# Designing a minibinder for 4a-hydroxytetrahydrobiopterin dehydratase

The target is 4a-hydroxytetrahydrobiopterin dehydratase: MLMNLAEISKRMQRLKGWALEQNSIEKIFEFSSFKRAINFVNQVADIAENKEHHPDMIISYRIVRLSLSTHSEKTVTEKDFEVAEEIDKISL

The starting binder is: DEEEVEVSEKELVEEFREFAKEQDPEKAKKVTPKKVANFFKKIVPDAKFEGGTYTMPKSVWKVLKLILSNNESYLEALVQ

Predicted complex (target, then binder):
């Protein structure tokens, strides 16, 4: 259930620009327009629904901040990394 | 991989107690060398223990310090 720390470190190295916090992994995305930011958010929503695991999202105009954690575990789990890895595949 | 760090068992127990005390003083009393060893075996398997000293990759050490500073689930795993 809890991830070992070498696995966390390894998964973080594979991600593109995500930051590890105490209980979450987070990334800020900036877009050239509000509509492109919303299109990205909709793609994230598709991933989250498919994985049945949803990030917190803060949308400020053309900036989107994503935060992934597993509330039942009060920390990051493999599910958070699985979603983040799929988000990183979105063509920007 | 990257450089490694060395931390004595005594220093680790003290650091873990300080982290636990800030969140739950009663859990800090449960932090012992044996609890730290059991935690490392399961959660930090990359760490090597020799001569009273733990050796691990610096990247793993940074994750350890971050998570234990404010992560209730890993703190609970430490003291169980």
């Amino acid at each position: 259930m809890l991830m070992n720390l070498a696995e966390i470190s390894k998964r973080m190295q594979r991600l593109k620009g995500w930051a590890l916090e105490q209980n979450s992994i987070e990334k800020i995305f900036e877009f050239s327009s509000f509509k492109r930011a919303i299109n990205f958010v909709n793609q994230v929503a598709d991933i989250a629904e498919n994985k049945e695991h949803h990030p917190d999202m803060i949308i400020s105009y053309r900036i989107v901040r994503l935060s992934l954690s597993t509330h039942s575990e009060k920390t990051v789990t493999e599910k958070d990394f699985e979603v983040a890895e799929e988000i990183d595949k979105i063509s920007l | 991989d990257e450089e490694e760090v060395e931390v004595s068992e005594k220093e680790l127990v003290e650091e873990f107690r300080e982290f636990a005390k800030e969140q739950d003083p009663e859990k800090a009393k449960k932090v012992t060398p044996k609890k730290v060893a059991n935690f490392f075996k399961k959660i930090v398997p990359d760490a090597k223990f020799e001569g009273g000293t733990y050796t691990m990759p610096k990247s793993v050490w940074k994750v350890l310090k971050l998570i234990l500073s404010n992560n209730e689930s890993y703190l609970e795993a430490l003291v169980q």

Every complex here is modelled, and every outcome is a prediction rather than a measurement.

## V60T, L66H and I67M

Problem: Would dropping the V60T, L66H and I67M variant mean missing a better binder?

Solution: Yes, it is predicted to bind better and becomes the working design. In binder helix 4, H66 keeps leucine's packing and adds a hydrogen bond to the target's Q22 backbone. Flexible M67 reaches target L20, while T60 shifts from target A6 to L5. Any of the three could contribute.

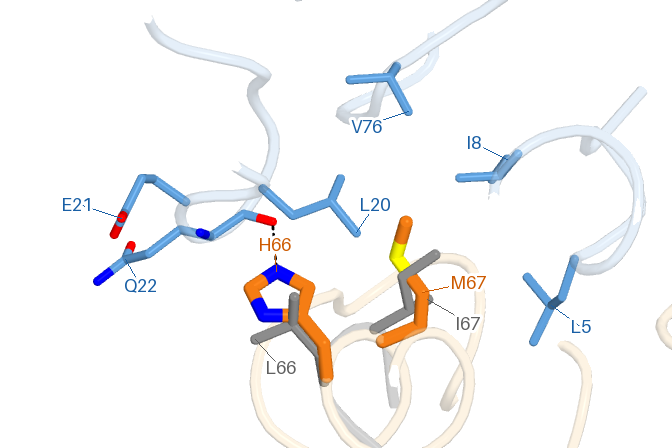
L66H and I67M near target L20, E21 and Q22, with old side chains gray, new ones orange and target residues blue. These views use one predicted model apiece and draw its polar contacts as dashes; the text counts only contacts that most of the models share.

## E50D, S59A and S73P

Problem: Would adopting E50D, S59A and S73P improve the working design?

Solution: No, the predicted change is lateral, so the working design stays. A59 loses serine's hydrogen bonds to target S9 and Q13. P73 trades a bond to the target's E73 backbone for packing against K74 and T75, perhaps compensating. Binder position 50 makes no lasting contact.

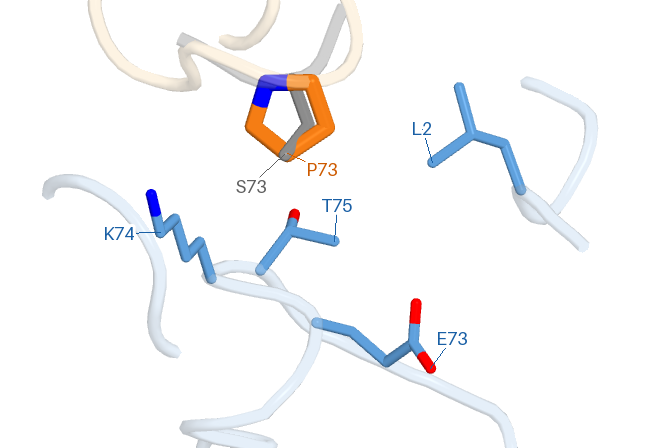
S73P beside target E73, K74 and T75.

## I43Y, V63I and Y74H

Problem: Are I43Y, V63I and Y74H expected to enhance or reduce affinity?

Solution: They are expected to reduce it sharply and are discarded. Y43 stops packing against target L5, and I63 loses target L20. H74 gives up target T75 and the hydrogen bond to M3. Poorer coverage of the target's nonpolar surface may be responsible.

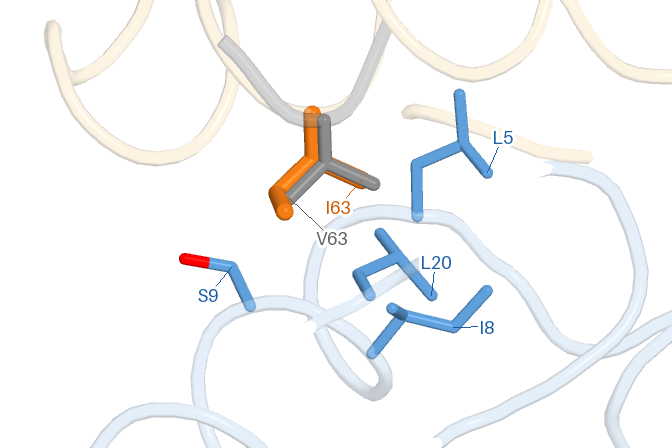
V63I among target L5, I8, S9 and L20.

## N71L and Y74M

Problem: Were the binder to carry N71L and Y74M, how would it fare?

Solution: Likely far worse than the working design, which stays. No reliable binding arrangement emerges. Neither new side chain can supply the hydrogen bonds that N71 makes to target N23 and T75, or Y74 to target M3, which may explain the loss.

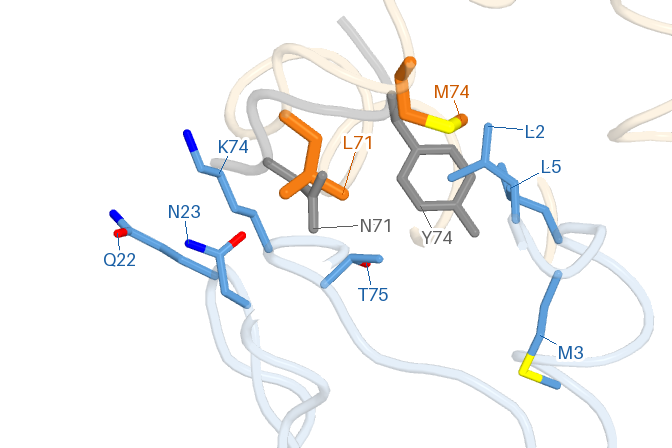
Y74M and N71L with target L2, M3, N23 and T75.

## P45S, S69A and S73P

Problem: I'm tempted to skip P45S, S69A and S73P. Would I miss a better binder?

Solution: Yes, predicted binding improves, making this the working design. In a binder loop, S45 replaces proline's packing against target N4 with hydrogen bonds, which suit that polar amide. P73 again rests against target K74 and T75, and A69 makes no steady contact. S73P appeared earlier in a neutral variant, so S45 is a plausible but unproven contributor.

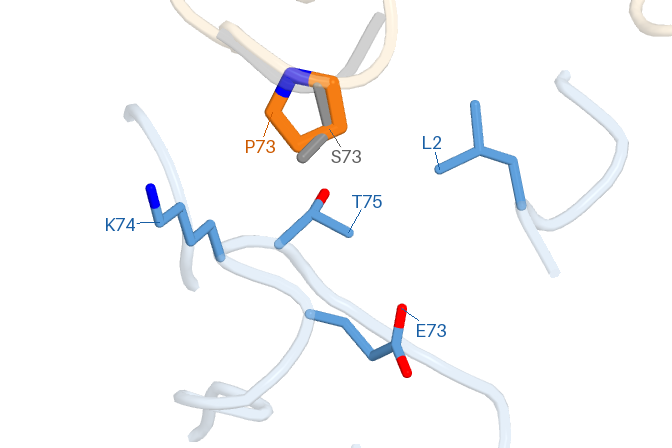
S73P near target L2, E73, K74 and T75.

## E2L, I43Y and Y74F

Problem: Would switching to the E2L, I43Y and Y74F variant improve our hit?

Solution: No, it is computed to be a sideways move and is set aside. F74 loses the hydrogen bond to target M3 but still covers target L2 and L5, suggesting that the ring matters more than its hydroxyl. Y43 shifts its packing from target L5 to L2, and binder position 2 loses its bond to target Q13.

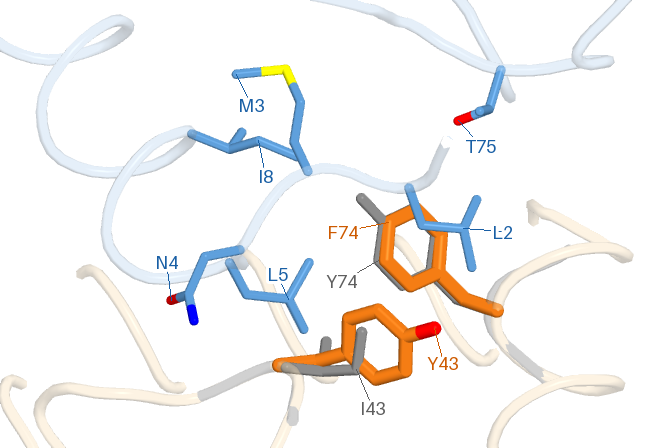
Y74F and I43Y around target L2, M3, N4 and L5.

## E2Y, D46V and Y74R

Problem: Should E2Y, D46V and Y74R raise or lower affinity?

Solution: A steep fall is predicted, so none is kept. The variant cannot be placed confidently on the target. Arginine brings charge where Y74 meets target L2 and L5, a plausible cause, though the binder residues touching target Q13 and A6 change too.

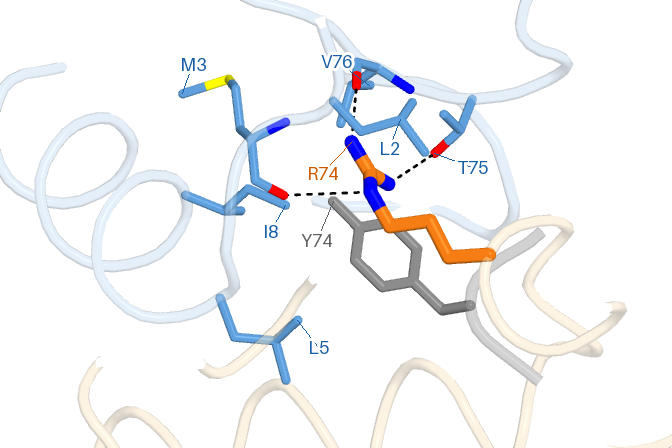
Y74R with target L2, M3, L5 and T75.

## K42R and M67V

Problem: How would a binder carrying K42R and M67V compare?

Solution: Likely on par, leaving the working design unchanged. R42 gains a hydrogen bond to target N4 through its backbone. V67 touches target L5 instead of L20, apparently exchanging one hydrophobic contact for another.

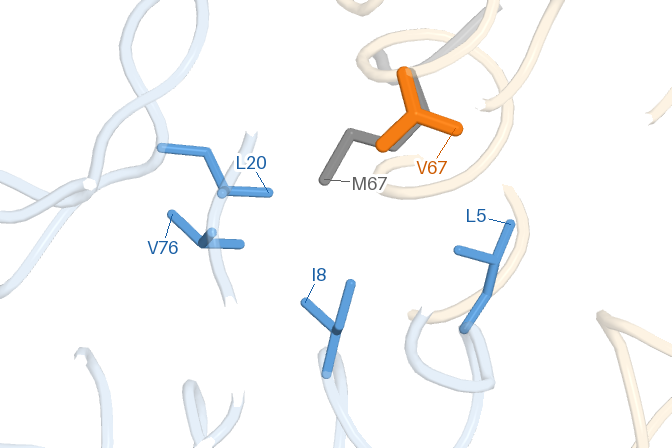
M67V near target L5, I8 and L20.

## F39Y, S45K and H66Y

Problem: Would leaving out F39Y, S45K and H66Y cost us a better binder?

Solution: No, drop them; predicted binding declines greatly. Y39 loses phenylalanine's contact with target L5, and K45 loses serine's side-chain bond to target N4. Y66 bonds to the target backbone at L20 and Q22, but binder V63 loses L20. The losses seem to outweigh the gains.

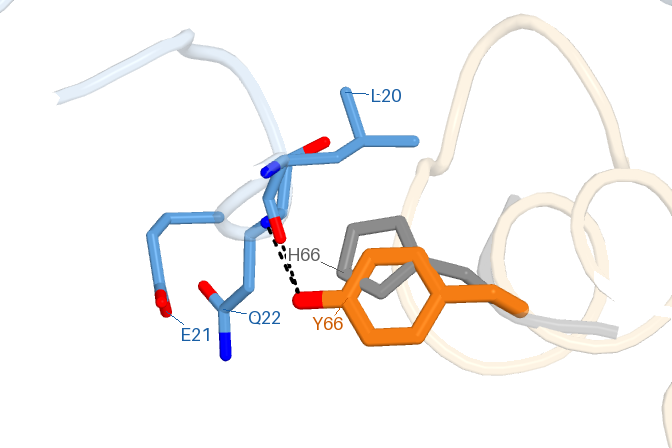
H66Y beside target L20, E21 and Q22.

## I43G, D46S and S59A

Problem: Would taking up I43G, D46S and S59A improve the working design?

Solution: No, they are a large predicted setback and are rejected. G43 keeps its backbone bond to target L5 but has no side chain to pack there, and may loosen binder helix 3. S46 only grazes target A6, and A59 lacks the hydroxyl that bonds to target S9 and Q13.

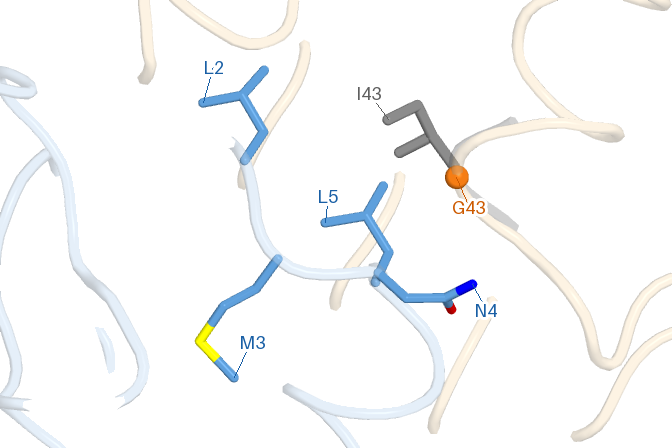
I43G beside target L2, N4 and L5.

## H66F, E72N and Y74E

Problem: Is the H66F, E72N and Y74E variant expected to gain or lose affinity?

Solution: It is expected to lose heavily and is dropped. Charged E74 abandons target L2 and L5, the binder shifts, and I43 loses its backbone bonds to the target. F66 finds new packing but loses histidine's hydrogen bond. N72's new bond to target M3 apparently cannot compensate.

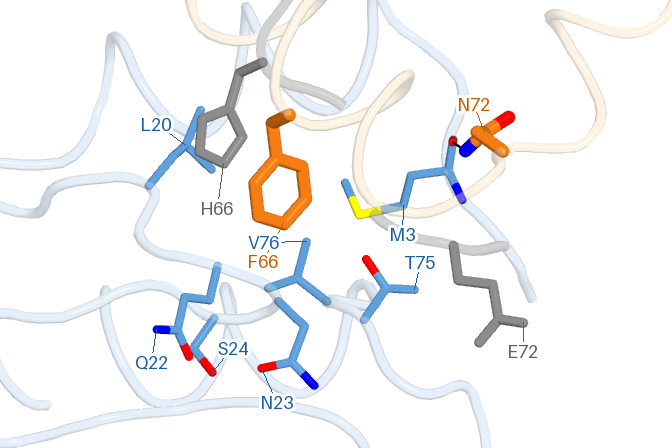
H66F and E72N with target M3, L20, Q22 and N23.

## D46N and P73K

Problem: Were the binder given D46N and P73K, how would it do?

Solution: Likely about the same, so the working design stands. N46 touches target A6 just as aspartate does, suggesting that the charge is dispensable. K73 packs against target L2 in place of K74 and T75.

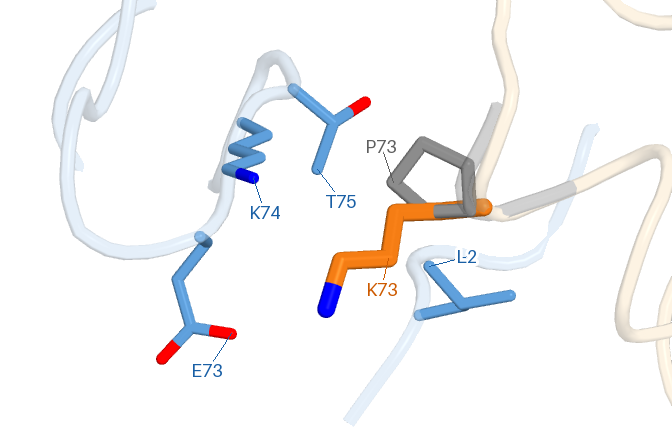
P73K near target L2, K74 and T75.

## I43H and N70F

Problem: If I drop I43H and N70F from the panel, do I miss a better binder?

Solution: Yes, this variant is predicted to bind better and becomes the working design. H43 keeps the backbone bond to target L5 while moving its packing to L2. F70 offers target Q22 a broader face than asparagine does, and binder N71 gains packing against target T75. Neither swap is tested alone.

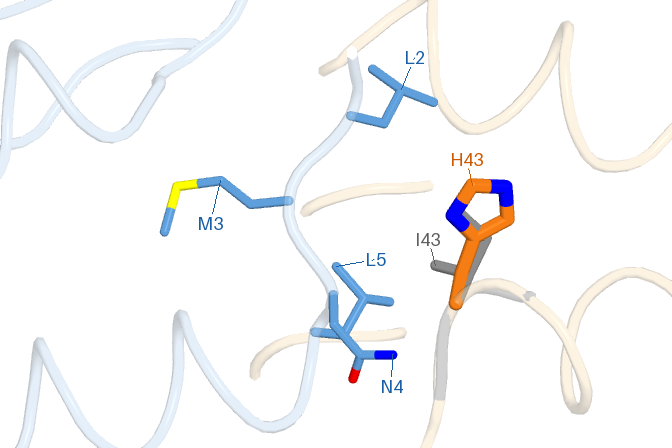
I43H beside target L2, N4 and L5.

## D1L and H43M

Problem: Would moving to D1L and H43M improve our hit?

Solution: No, modelled binding is level, and neither is kept. M43 preserves the packing against target L2 and the backbone bond to L5, so histidine seems replaceable. The binder's first residue makes little contact either way.

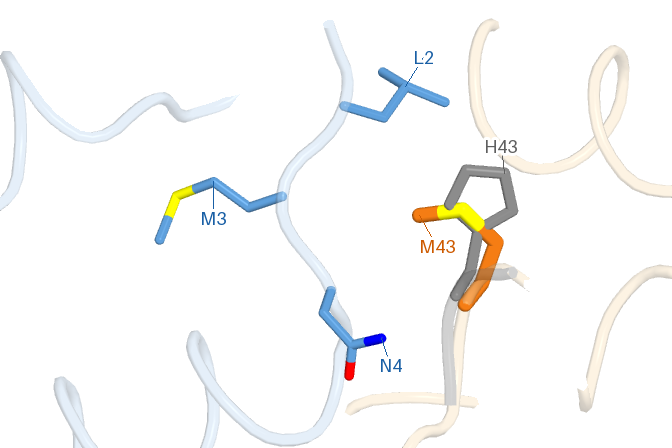
H43M beside target L2, M3 and N4.

## K42E, L64E and E72R

Problem: Are K42E, L64E and E72R expected to strengthen or weaken binding?

Solution: They are expected to weaken it severely and are discarded. With no dependable model of the complex, the reasons are inferred. E64 puts charge where leucine meets target L5, and R72 replaces a salt bridge to target K74 with possible repulsion. Binder K42 has little contact to lose.

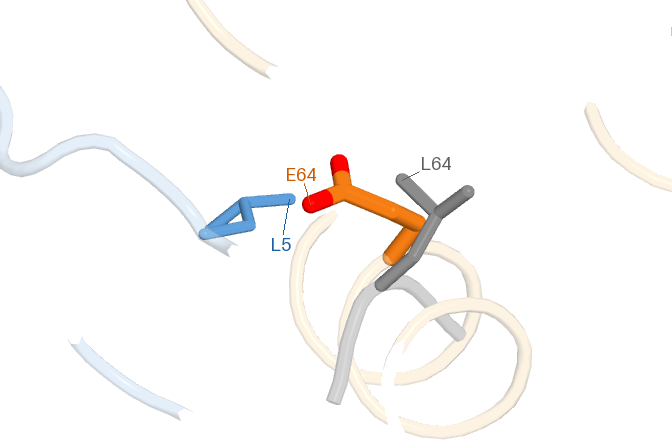
L64E near target L5, with the variant overlaid on the earlier design's pose.

## K42R and F70Y

Problem: With K42R and F70Y, how would the binder fare?

Solution: Likely level with the working design, which is retained. R42, like lysine, only brushes target N4. Y70 lies against target Q22 as phenylalanine does, suggesting that either ring serves.

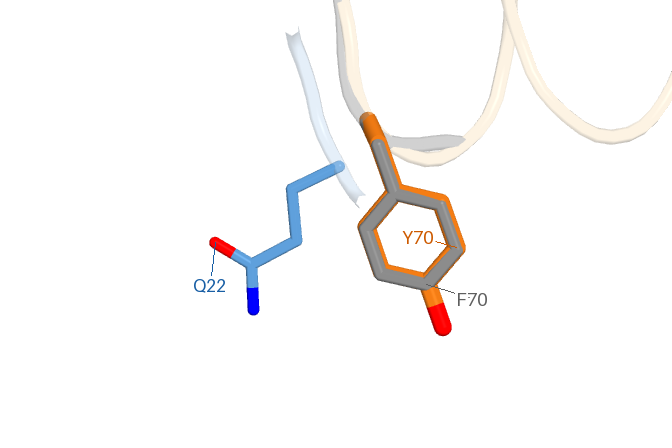
F70Y beside target Q22.

## What this target wants

The best design carries I43H, P45S, V60T, L66H, I67M, S69A, N70F and S73P, and is predicted to bind far better than the start: DEEEVEVSEKELVEEFREFAKEQDPEKAKKVTPKKVANFFKKHVSDAKFEGGTYTMPKSTWKVLKHMLAFNEPYLEALVQ

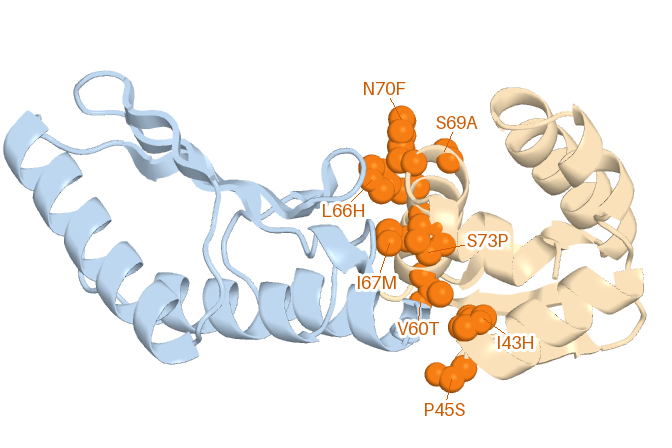
The final complex, with the target pale blue, the binder pale orange and changed side chains as orange spheres.

The predictions favor hydrophobic cover for target L2, L5, I8 and L20, supplied by binder F39, V63, L64, M67 and Y74. Position 74 appears to need a large, mostly nonpolar ring, either tyrosine or phenylalanine. Position 43 suits histidine or methionine, which pack against target L2 while the backbone bonds to L5.

Around this core, the favored design hydrogen-bonds through S45 to target N4, S59 to target S9 and Q13, H66 to target Q22, and N71 to target Q22 and T75. It also sets an aromatic ring at 70 against target Q22, and E72 and P73 against target K74.

The predictions argue against charge at binder positions 64 and 74, glycine at 43, and removing the polar side chain at 71, although each was tried only alongside other swaps.